# Nanobody variants against a Vibrio HigA antitoxin

A phenylalanine on a helix, with aliphatic and acidic side chains nearby, marked the modelled binding site on the target, a HigA family addiction module antitoxin from Vibrio. All structures and binding changes described here were computed, not observed in an experiment.

Target sequence: MIAWGSSERSNQNARTKHEPVGVGTILKTEFLDSLSISESKLASALGIDKSVVDGLISGDITITPLMAAKLAIALGTTPDFWLNIQHAVDIWQSHRAIETIQQSITPLVTQR

Starting nanobody: DVQLVESGGGLVQPGGSLRLSCAASGFTSGIKAIGWFRQAPGKEREFIGAIYFIAGYTYYAVSEKGRFTISRDNSKNTLYLQMNSLRPEDTAVYYCAARRGFSGLPDNPRNYDYWGQGTLVTVSS

Here is the predicted structure of the unmutated complex.
């Protein structure tokens, strides 16, 4: 069983003015470049097209639980590692979206 | 070039609680995660959990089942292990360990580059 642990500041970055580092950046810089693994070699190991790897790196393709499992096996992480990185981005983006769309959405619950 | 010092160990009664500290000093830039391990006499080192500094998430061994919580202070120089509902089988030397890389599972001691000297926890009536 995988547990999402409570840490101080687990959602503090959701309020920053800067988007958290995403899955693609971590994959490229901390794994592929750091370990000298080419995009093509990763794609072959995962059994997918290189265009999918390129899309993960650019952010055009959003990581899924299956892809997180594949990356975990190939790169020696847990699936949680990838999913938690994406989760931080999702939280940040959601808070920014509220700022943009708030006036177009009718509240159904009274807020304080 | 990184030093880790655990503290807070001692004798505690079954059902009790104890908070361990891990103080990090030296050249700490580049540390990606800190884990807690324990070693009972005659047993291999056992993973408890780790906190990763990217995304601020904590990963726990399934066997602890929510009794233990890893946290850090605002300075990020000290980590804590809060242990609740302690049992005699929790008696062990507790270690914190630091790693500079993300590759490699958090529960494998070989993936950690720096280790503290340990603090003894004894759970006995």
């Amino acid at each position: 069983m995988i547990a999402w642990g409570s840490s101080e500041r687990s959602n503090q970055n959701a309020r920053t003015k800067h988007e958290p580092v995403g899955v693609g950046t971590i994959l490229k810089t901390e794994f592929l470049d750091s370990l000298s693994i080419s995009e093509s070699k990763l794609a072959s190991a995962l059994g997918i097209d290189k265009s999918v790897v390129d899309g993960l790196i650019s952010g055009d393709i959003t990581i899924t639980p299956l892809m997180a499992a594949k990356l975990a096996i190939a790169l020696g992480t847990t699936p949680d590692f990838w999913l938690n990185i994406q989760h931080a981005v999702d939280i940040w983006q959601s808070h920014r979206a509220i700022e943009t769309i708030q006036q177009s959405i009718t509240p159904l619950v009274t807020q304080r | 070039d990184v030093q880790l010092v655990e503290s807070g160990g001692g004798l505690v009664q079954p059902g009790g609680s104890l908070r361990l500290s891990c103080a990090a000093s030296g050249f700490t830039s580049g540390i990606k995660a800190i884990g807690w391990f324990r070693q009972a006499p005659g047993k291999e080192r056992e993973f408890i959990g780790a906190i990763y500094f990217i995304a601020g998430y904590t990963y726990y061994a399934v066997s602890e089942k929510g009794r233990f919580t890893i946290s850090r202070d605002n300075s990020k120089n000290t980590l804590y292990l809060q242990m609740n509902s302690l049992r005699p089988e929790d008696t062990a030397v507790y270690y914190c360990a630091a790693r500079r890389g993300f590759s490699g599972l958090p529960d494998n001691p070989r993936n950690y580059d720096y280790w503290g000297q340990g603090t003894l926890v004894t759970v006995s009536s």

Numbering runs sequentially along each chain, without an antibody scheme, and every replacement was in the binder.

The starting design served as the first lead. Its Tyr52 and Tyr57 in CDR2 and Phe102 in CDR3 gathered around that phenylalanine, target Phe81. Binder Lys32 formed a salt bridge with target Glu30, and the CDR3 backbone hydrogen-bonded to target Gly76.

## Round 1: Ile54 to Thr, Gly104 to Asp

The predicted outcome of these replacements for target engagement was a loss. Binder Ile54 had rested against target Val21, Ile26 and Ile85, while binder Gly104 had shared a backbone hydrogen bond with target Gly76. Threonine may have been too polar for that patch, or aspartate may have strained the loop, but the variant could not be placed reliably enough to tell.

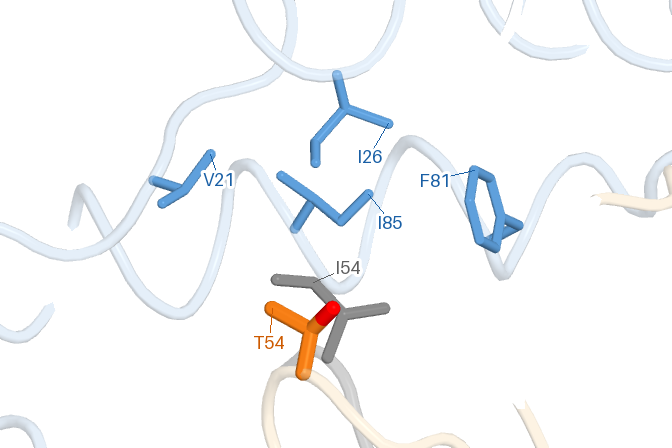
Ile54 to Thr, overlaid on the earlier pose, with the old side chain gray, the new one orange, and target Val21, Ile26, Phe81 and Ile85 blue. Dashes in these pictures mark polar contacts in a single prediction; the text follows the consensus of the predictions, so the two can differ.

## Round 2: Ile54 to Phe, Ser103 to Thr

This pair was predicted to bind more loosely than the current lead. Phenylalanine kept position 54 hydrophobic but may have been too bulky. Threonine retained a hydroxyl at position 103, where serine had hydrogen-bonded to the backbone of target Leu75. No dependable structure emerged, and neither replacement could be blamed alone.

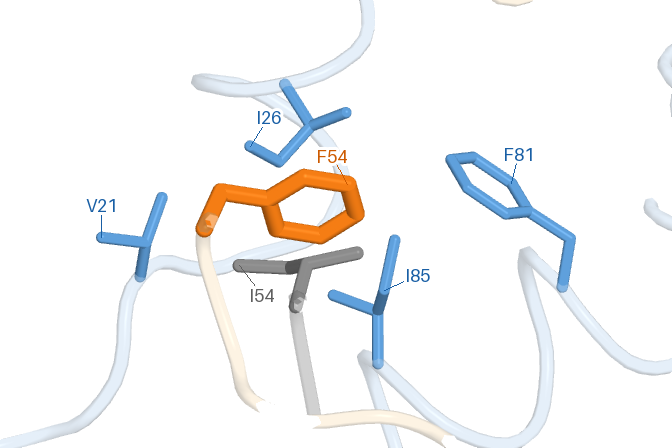
Ile54 to Phe beside target Val21, Ile26, Phe81 and Ile85.

## Round 3: Tyr59 to Phe

In terms of predicted binding, this replacement was a step backward. Binder Tyr59 had lain against target Thr78 and Asp80. Only its hydroxyl was removed, suggesting that this group suited those polar neighbours, although the variant's placement was too uncertain to confirm it.

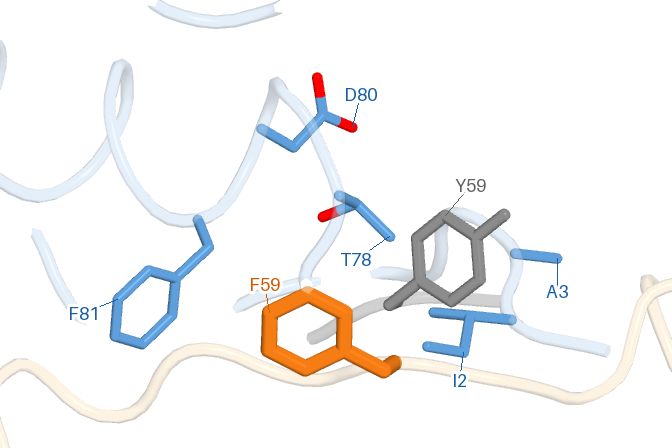
Tyr59 to Phe with target Ile2, Ala3, Thr78, Asp80 and Phe81.

## Round 4: Thr58 to Ser

The computed outcome for target engagement was essentially no change. Binder Thr58 had lacked a consistent partner, whereas serine made a backbone hydrogen bond to target Ser10. The binder shifted, gaining contacts such as its Tyr52 with target Trp4, while its Tyr52 and Tyr57 left target Phe81. Gains and losses may have cancelled, and the starting design remained the current lead.

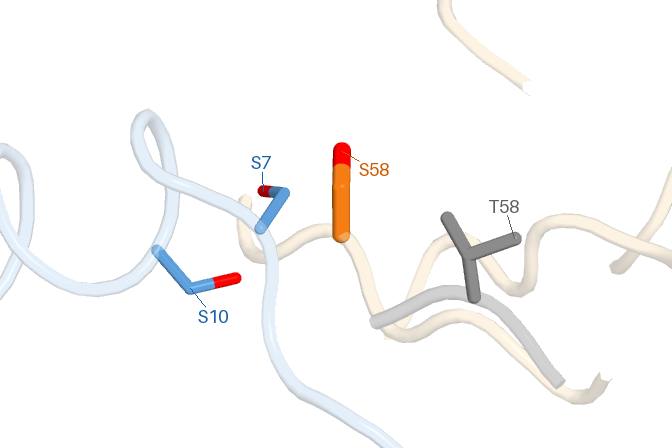
Thr58 to Ser near target Ser7 and Ser10, with the old binder overlaid on the new pose.

## Round 5: Phe102 to Leu

This variant was predicted to bind more tightly than the current lead. Leucine met the same target residues as the ring had: Glu30, Phe31 and Phe81. The binder moved, and its framework Asn77 gained a hydrogen bond to target Trp4. A smaller hydrophobic side chain plausibly fitted more easily against the target's rings. Leu102 was carried forward.

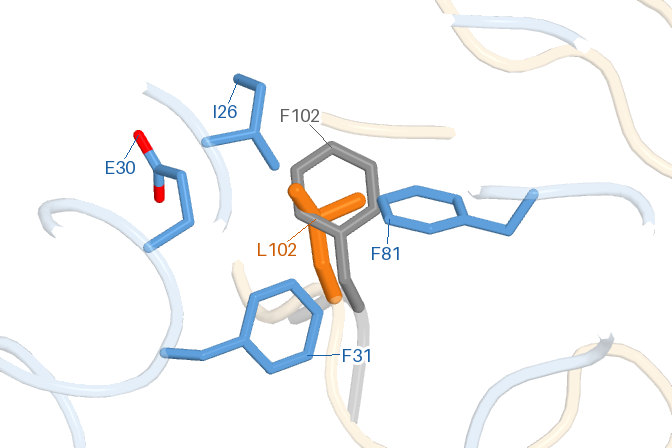
Phe102 to Leu among target Ile26, Glu30, Phe31 and Phe81.

## Round 6: Thr28 to Phe

For modelled binding, this replacement was neither a gain nor a loss. Binder Thr28 in CDR1 had only grazed target Ile2 and Trp4, while phenylalanine lay against both and the intervening Ala3 in a shifted pose. The contacts did not explain why the added packing brought no benefit. Threonine stayed.

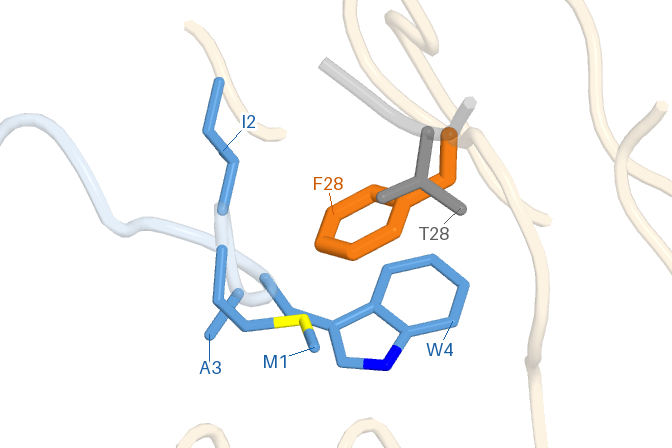
Thr28 to Phe beside target Met1, Ile2, Ala3 and Trp4.

## Round 7: Ile31 to Leu, Ser103 to Val

The predicted outcome of this pair was improved engagement. Binder position 31 gave up packing against target Trp4 for a light touch on target Ile2. At binder position 103, valine lost serine's hydrogen bond to target Leu75, kept target Phe31 and reached target Leu35. Binder Ile54 also picked up target Val21. Covering the nonpolar patch may have outweighed the lost bond, though neither replacement was tested alone. Both were kept.

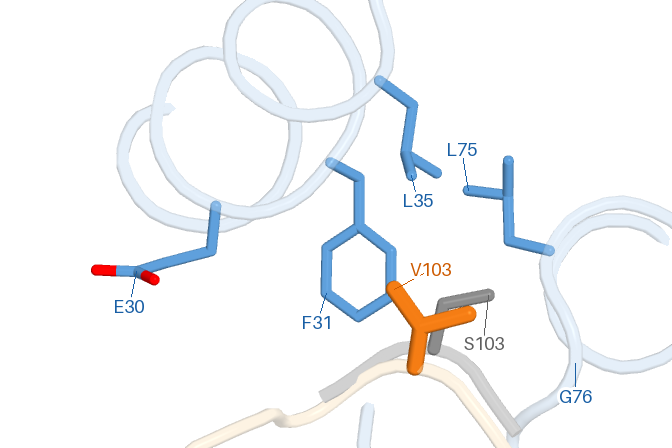
Ser103 to Val with target Glu30, Phe31, Leu35, Leu75 and Gly76.

## Round 8: Leu31 to Lys, Val103 to Ile

The resulting binder was expected to hold more loosely than the current lead. Lysine lost the light contact with target Ile2, while isoleucine met target Phe31 and Leu35 as valine had. The pose changed, and binder Ala24, Ile34 and Phe53 all parted from target Trp4. That separation could explain the loss, whichever replacement caused it.

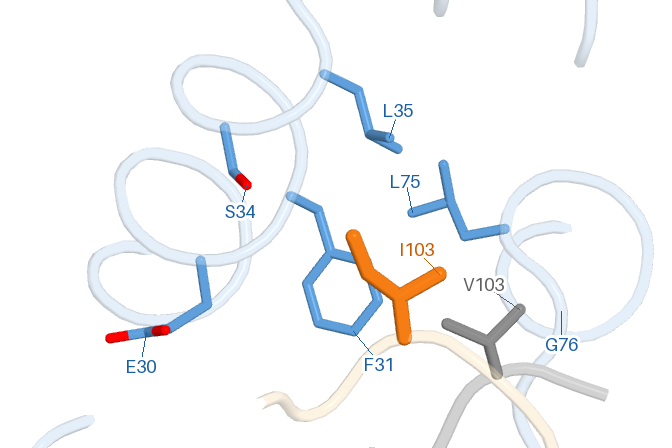
Val103 to Ile with target Glu30, Phe31, Ser34, Leu35, Leu75 and Gly76.

## Round 9: Phe53 to Trp

In computed binding, this replacement fell behind the current lead. Binder Phe53 had sat against target Ile2 and Trp4, and the larger ring added target Ala3. Target Trp4 gained binder Ile51 but lost binder Ala24, and binder Ile54 left target Val21. The extra bulk apparently disturbed the neighbouring packing.

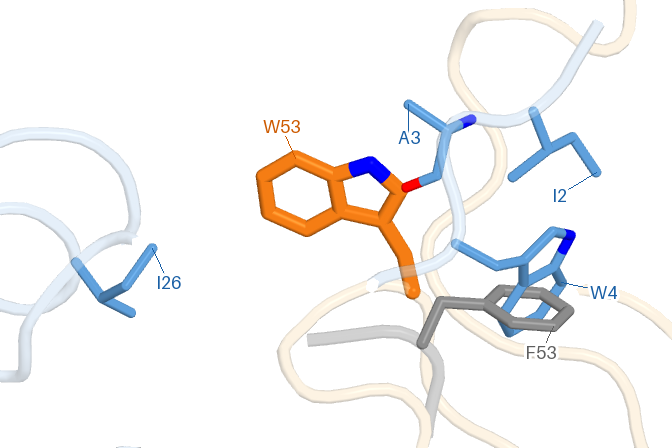
Phe53 to Trp beside target Ile2, Ala3, Trp4 and Ile26.

## Round 10: Phe53 to Val, Leu105 to Ile

The predicted outcome for engagement was a large loss. Valine lost target Ile2 and scarcely reached target Trp4. Isoleucine preserved the backbone hydrogen bond to target Gly76 but leaned on target Thr78 instead of Thr77, and binder Tyr59 lost target Thr78 as the pose moved. Both the missing ring and the altered branching may have contributed.

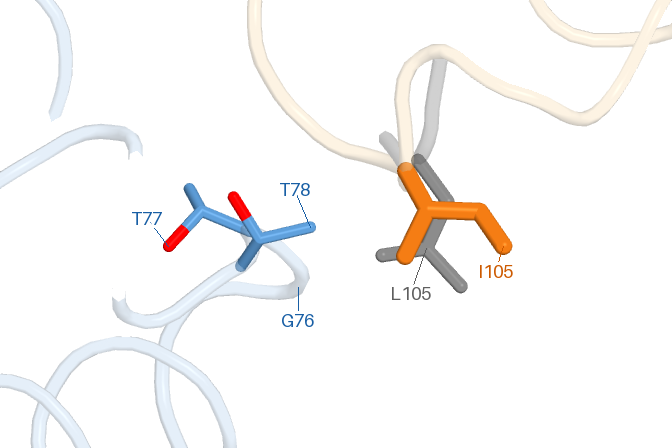
Leu105 to Ile along target Gly76, Thr77 and Thr78.

## Round 11: Ala55 to Val, Tyr59 to Thr

This variant was modelled as a looser binder than the current lead. Valine touched target Ala88 in place of alanine's partners, target Asn84 and Ile85. Threonine lost target Thr78 and Asp80, presumably being too short, and binder Tyr57 came away from target Phe81. The result fitted a preference for tyrosine at position 59, without isolating it.

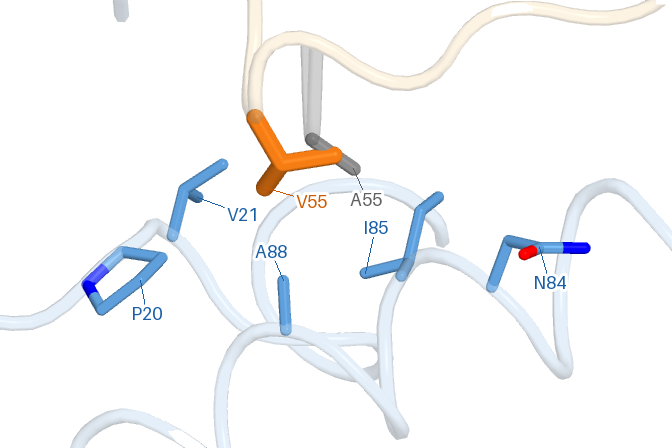
Ala55 to Val with target Pro20, Val21, Asn84, Ile85 and Ala88.

## Round 12: Tyr57 to Asn, Leu105 to Gln

In terms of predicted binding, this pair was a long step backward. Binder Tyr57 had covered target Phe81 and Asn84, but asparagine merely brushed the latter. Glutamine kept leucine's contacts with target Gly76 and Thr77 and added a hydrogen bond to the Thr77 backbone. As the binder shifted, its Tyr59 left target Thr78 and Asp80. The new bond seemingly could not repay the lost aromatic packing.

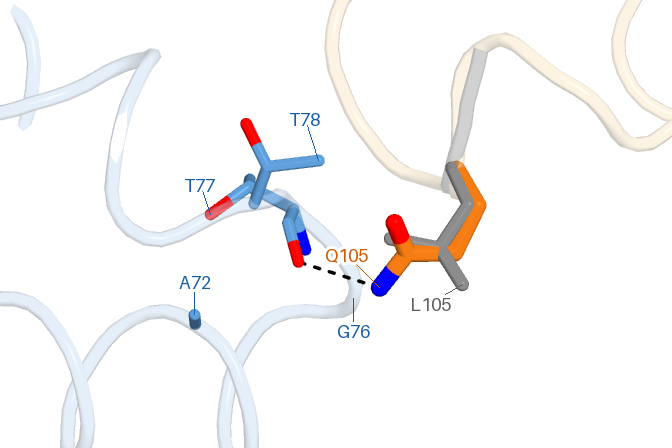
Leu105 to Gln near target Ala72, Gly76, Thr77 and Thr78, with the old binder overlaid on the new pose.

## Round 13: Ser29 to Asp, Phe53 to Ile

The computed effect on engagement was a steep loss. Binder position 29 had no stable partner before or after, while isoleucine lost the ring's contacts with target Ile2 and Trp4. The binder moved, separating its Tyr59 from target Thr78 and breaking the bond between its Leu105 and target Gly76. Alongside round 10, this suggested that position 53 needed a ring, although each variant carried a second replacement.

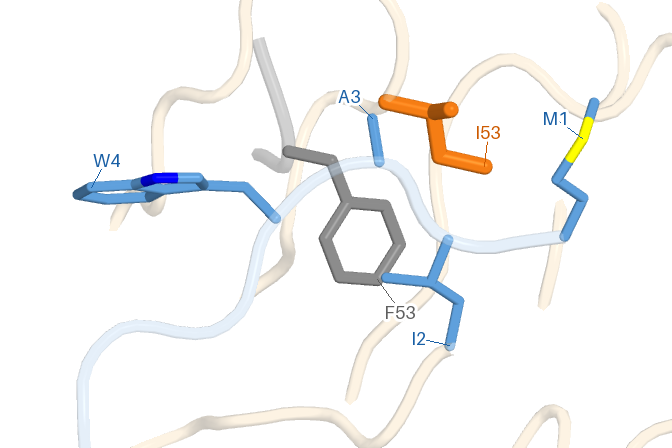
Phe53 to Ile with target Met1, Ile2, Ala3 and Trp4.

## Round 14: Val103 to Pro, Asp107 to Thr

This binder was predicted to be on par with the current lead. Proline, compact and nonpolar like valine, preserved the packing against target Phe31 and Leu35. Binder position 107 made no lasting target contact in either form. Neither replacement was adopted.

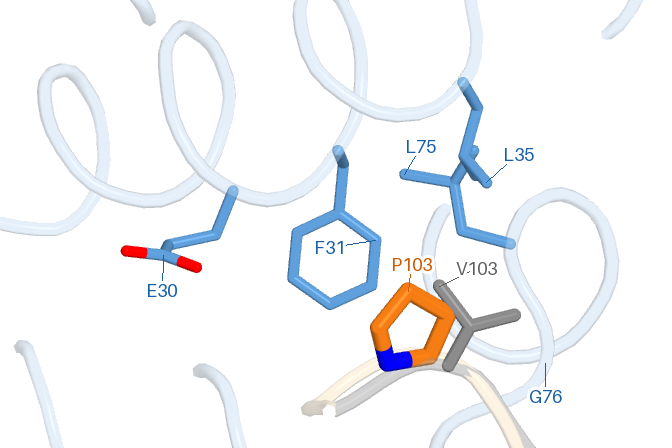
Val103 to Pro with target Glu30, Phe31, Leu35, Leu75 and Gly76.

## Round 15: Gly56 to Asp, Gly101 to Ser

In modelled binding, this pair improved on the current lead. Neither glycine had engaged the target consistently, nor did the new serine. Aspartate, a good hydrogen-bond acceptor, settled against target Asn11 and Gln12 and bonded to the latter. In CDR1, binder Thr28 gained packing against target Trp4, binder Ser29 a backbone hydrogen bond to target Ser7, and binder Lys32 a salt bridge with target Glu8. Aspartate looked the likelier contributor, though serine might have stiffened CDR3. Both were carried forward.

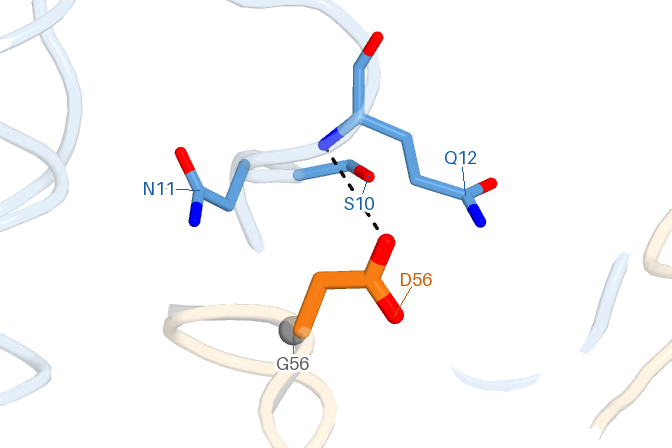
Gly56 to Asp beside target Ser10, Asn11 and Gln12.

## Round 16: Asp56 to Glu, Leu105 to Gly

The predicted outcome for engagement was a loss. Glutamate only skimmed target Ser10, Asn11 and Gln12, without aspartate's hydrogen bond. Glycine kept the backbone bond to target Gly76 but lost leucine's packing there and at target Thr77. Binder Ser29, Lys32 and Ala55 also left target Ser7, Glu8 and Asn84, respectively. The longer acid, the missing leucine side chain or both could have been responsible.

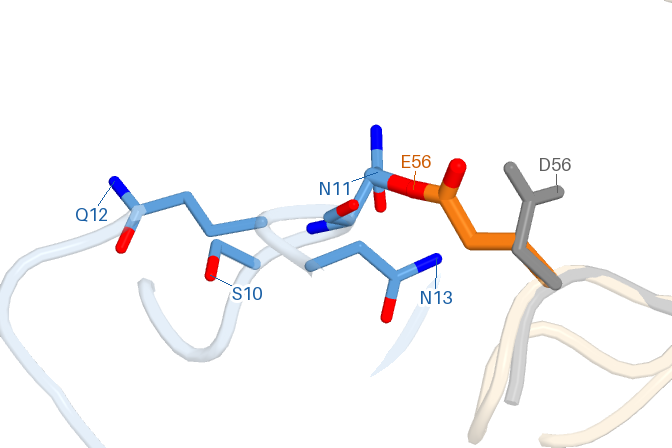
Asp56 to Glu beside target Ser10, Asn11, Gln12 and Asn13.

## The final design

The best design was that of round 15: DVQLVESGGGLVQPGGSLRLSCAASGFTSGLKAIGWFRQAPGKEREFIGAIYFIADYTYYAVSEKGRFTISRDNSKNTLYLQMNSLRPEDTAVYYCAARRSLVGLPDNPRNYDYWGQGTLVTVSS

It combined Ile31 to Leu, Gly56 to Asp, Gly101 to Ser, Phe102 to Leu and Ser103 to Val. Its predicted binding was far better than the starting design's, and its interface was modelled with moderate confidence.

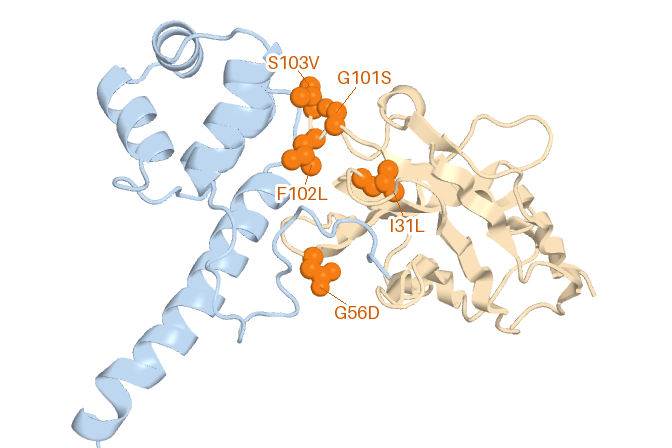
The final complex, with the target pale blue, the binder pale orange and side chains that differ from the start as orange spheres.

## What this target wants from a binder

Against the target's helices, the predictions favored hydrophobic side chains of modest size: binder Ile54 at target Val21, Ile26 and Ile85, binder Leu102 at target Phe31 and Phe81, and binder Val103 or Pro103 at target Phe31 and Leu35. Only Leu102 showed a benefit in isolation. They also favored retaining binder Ala55, Tyr57 and Tyr59, and binder Leu105 with its backbone bond to target Gly76.

At the target's N-terminal loop, they favored binder Phe53 joining CDR1 and framework residues around target Trp4. The best design also paired binder Asp56 with target Gln12, and binder Lys32 with target Glu8 and Glu30.

The predictions argued directly against tryptophan at binder position 53 and phenylalanine at 59. The largest predicted losses, all from paired replacements, came in variants that removed the aromatic ring at binder position 53 or 57.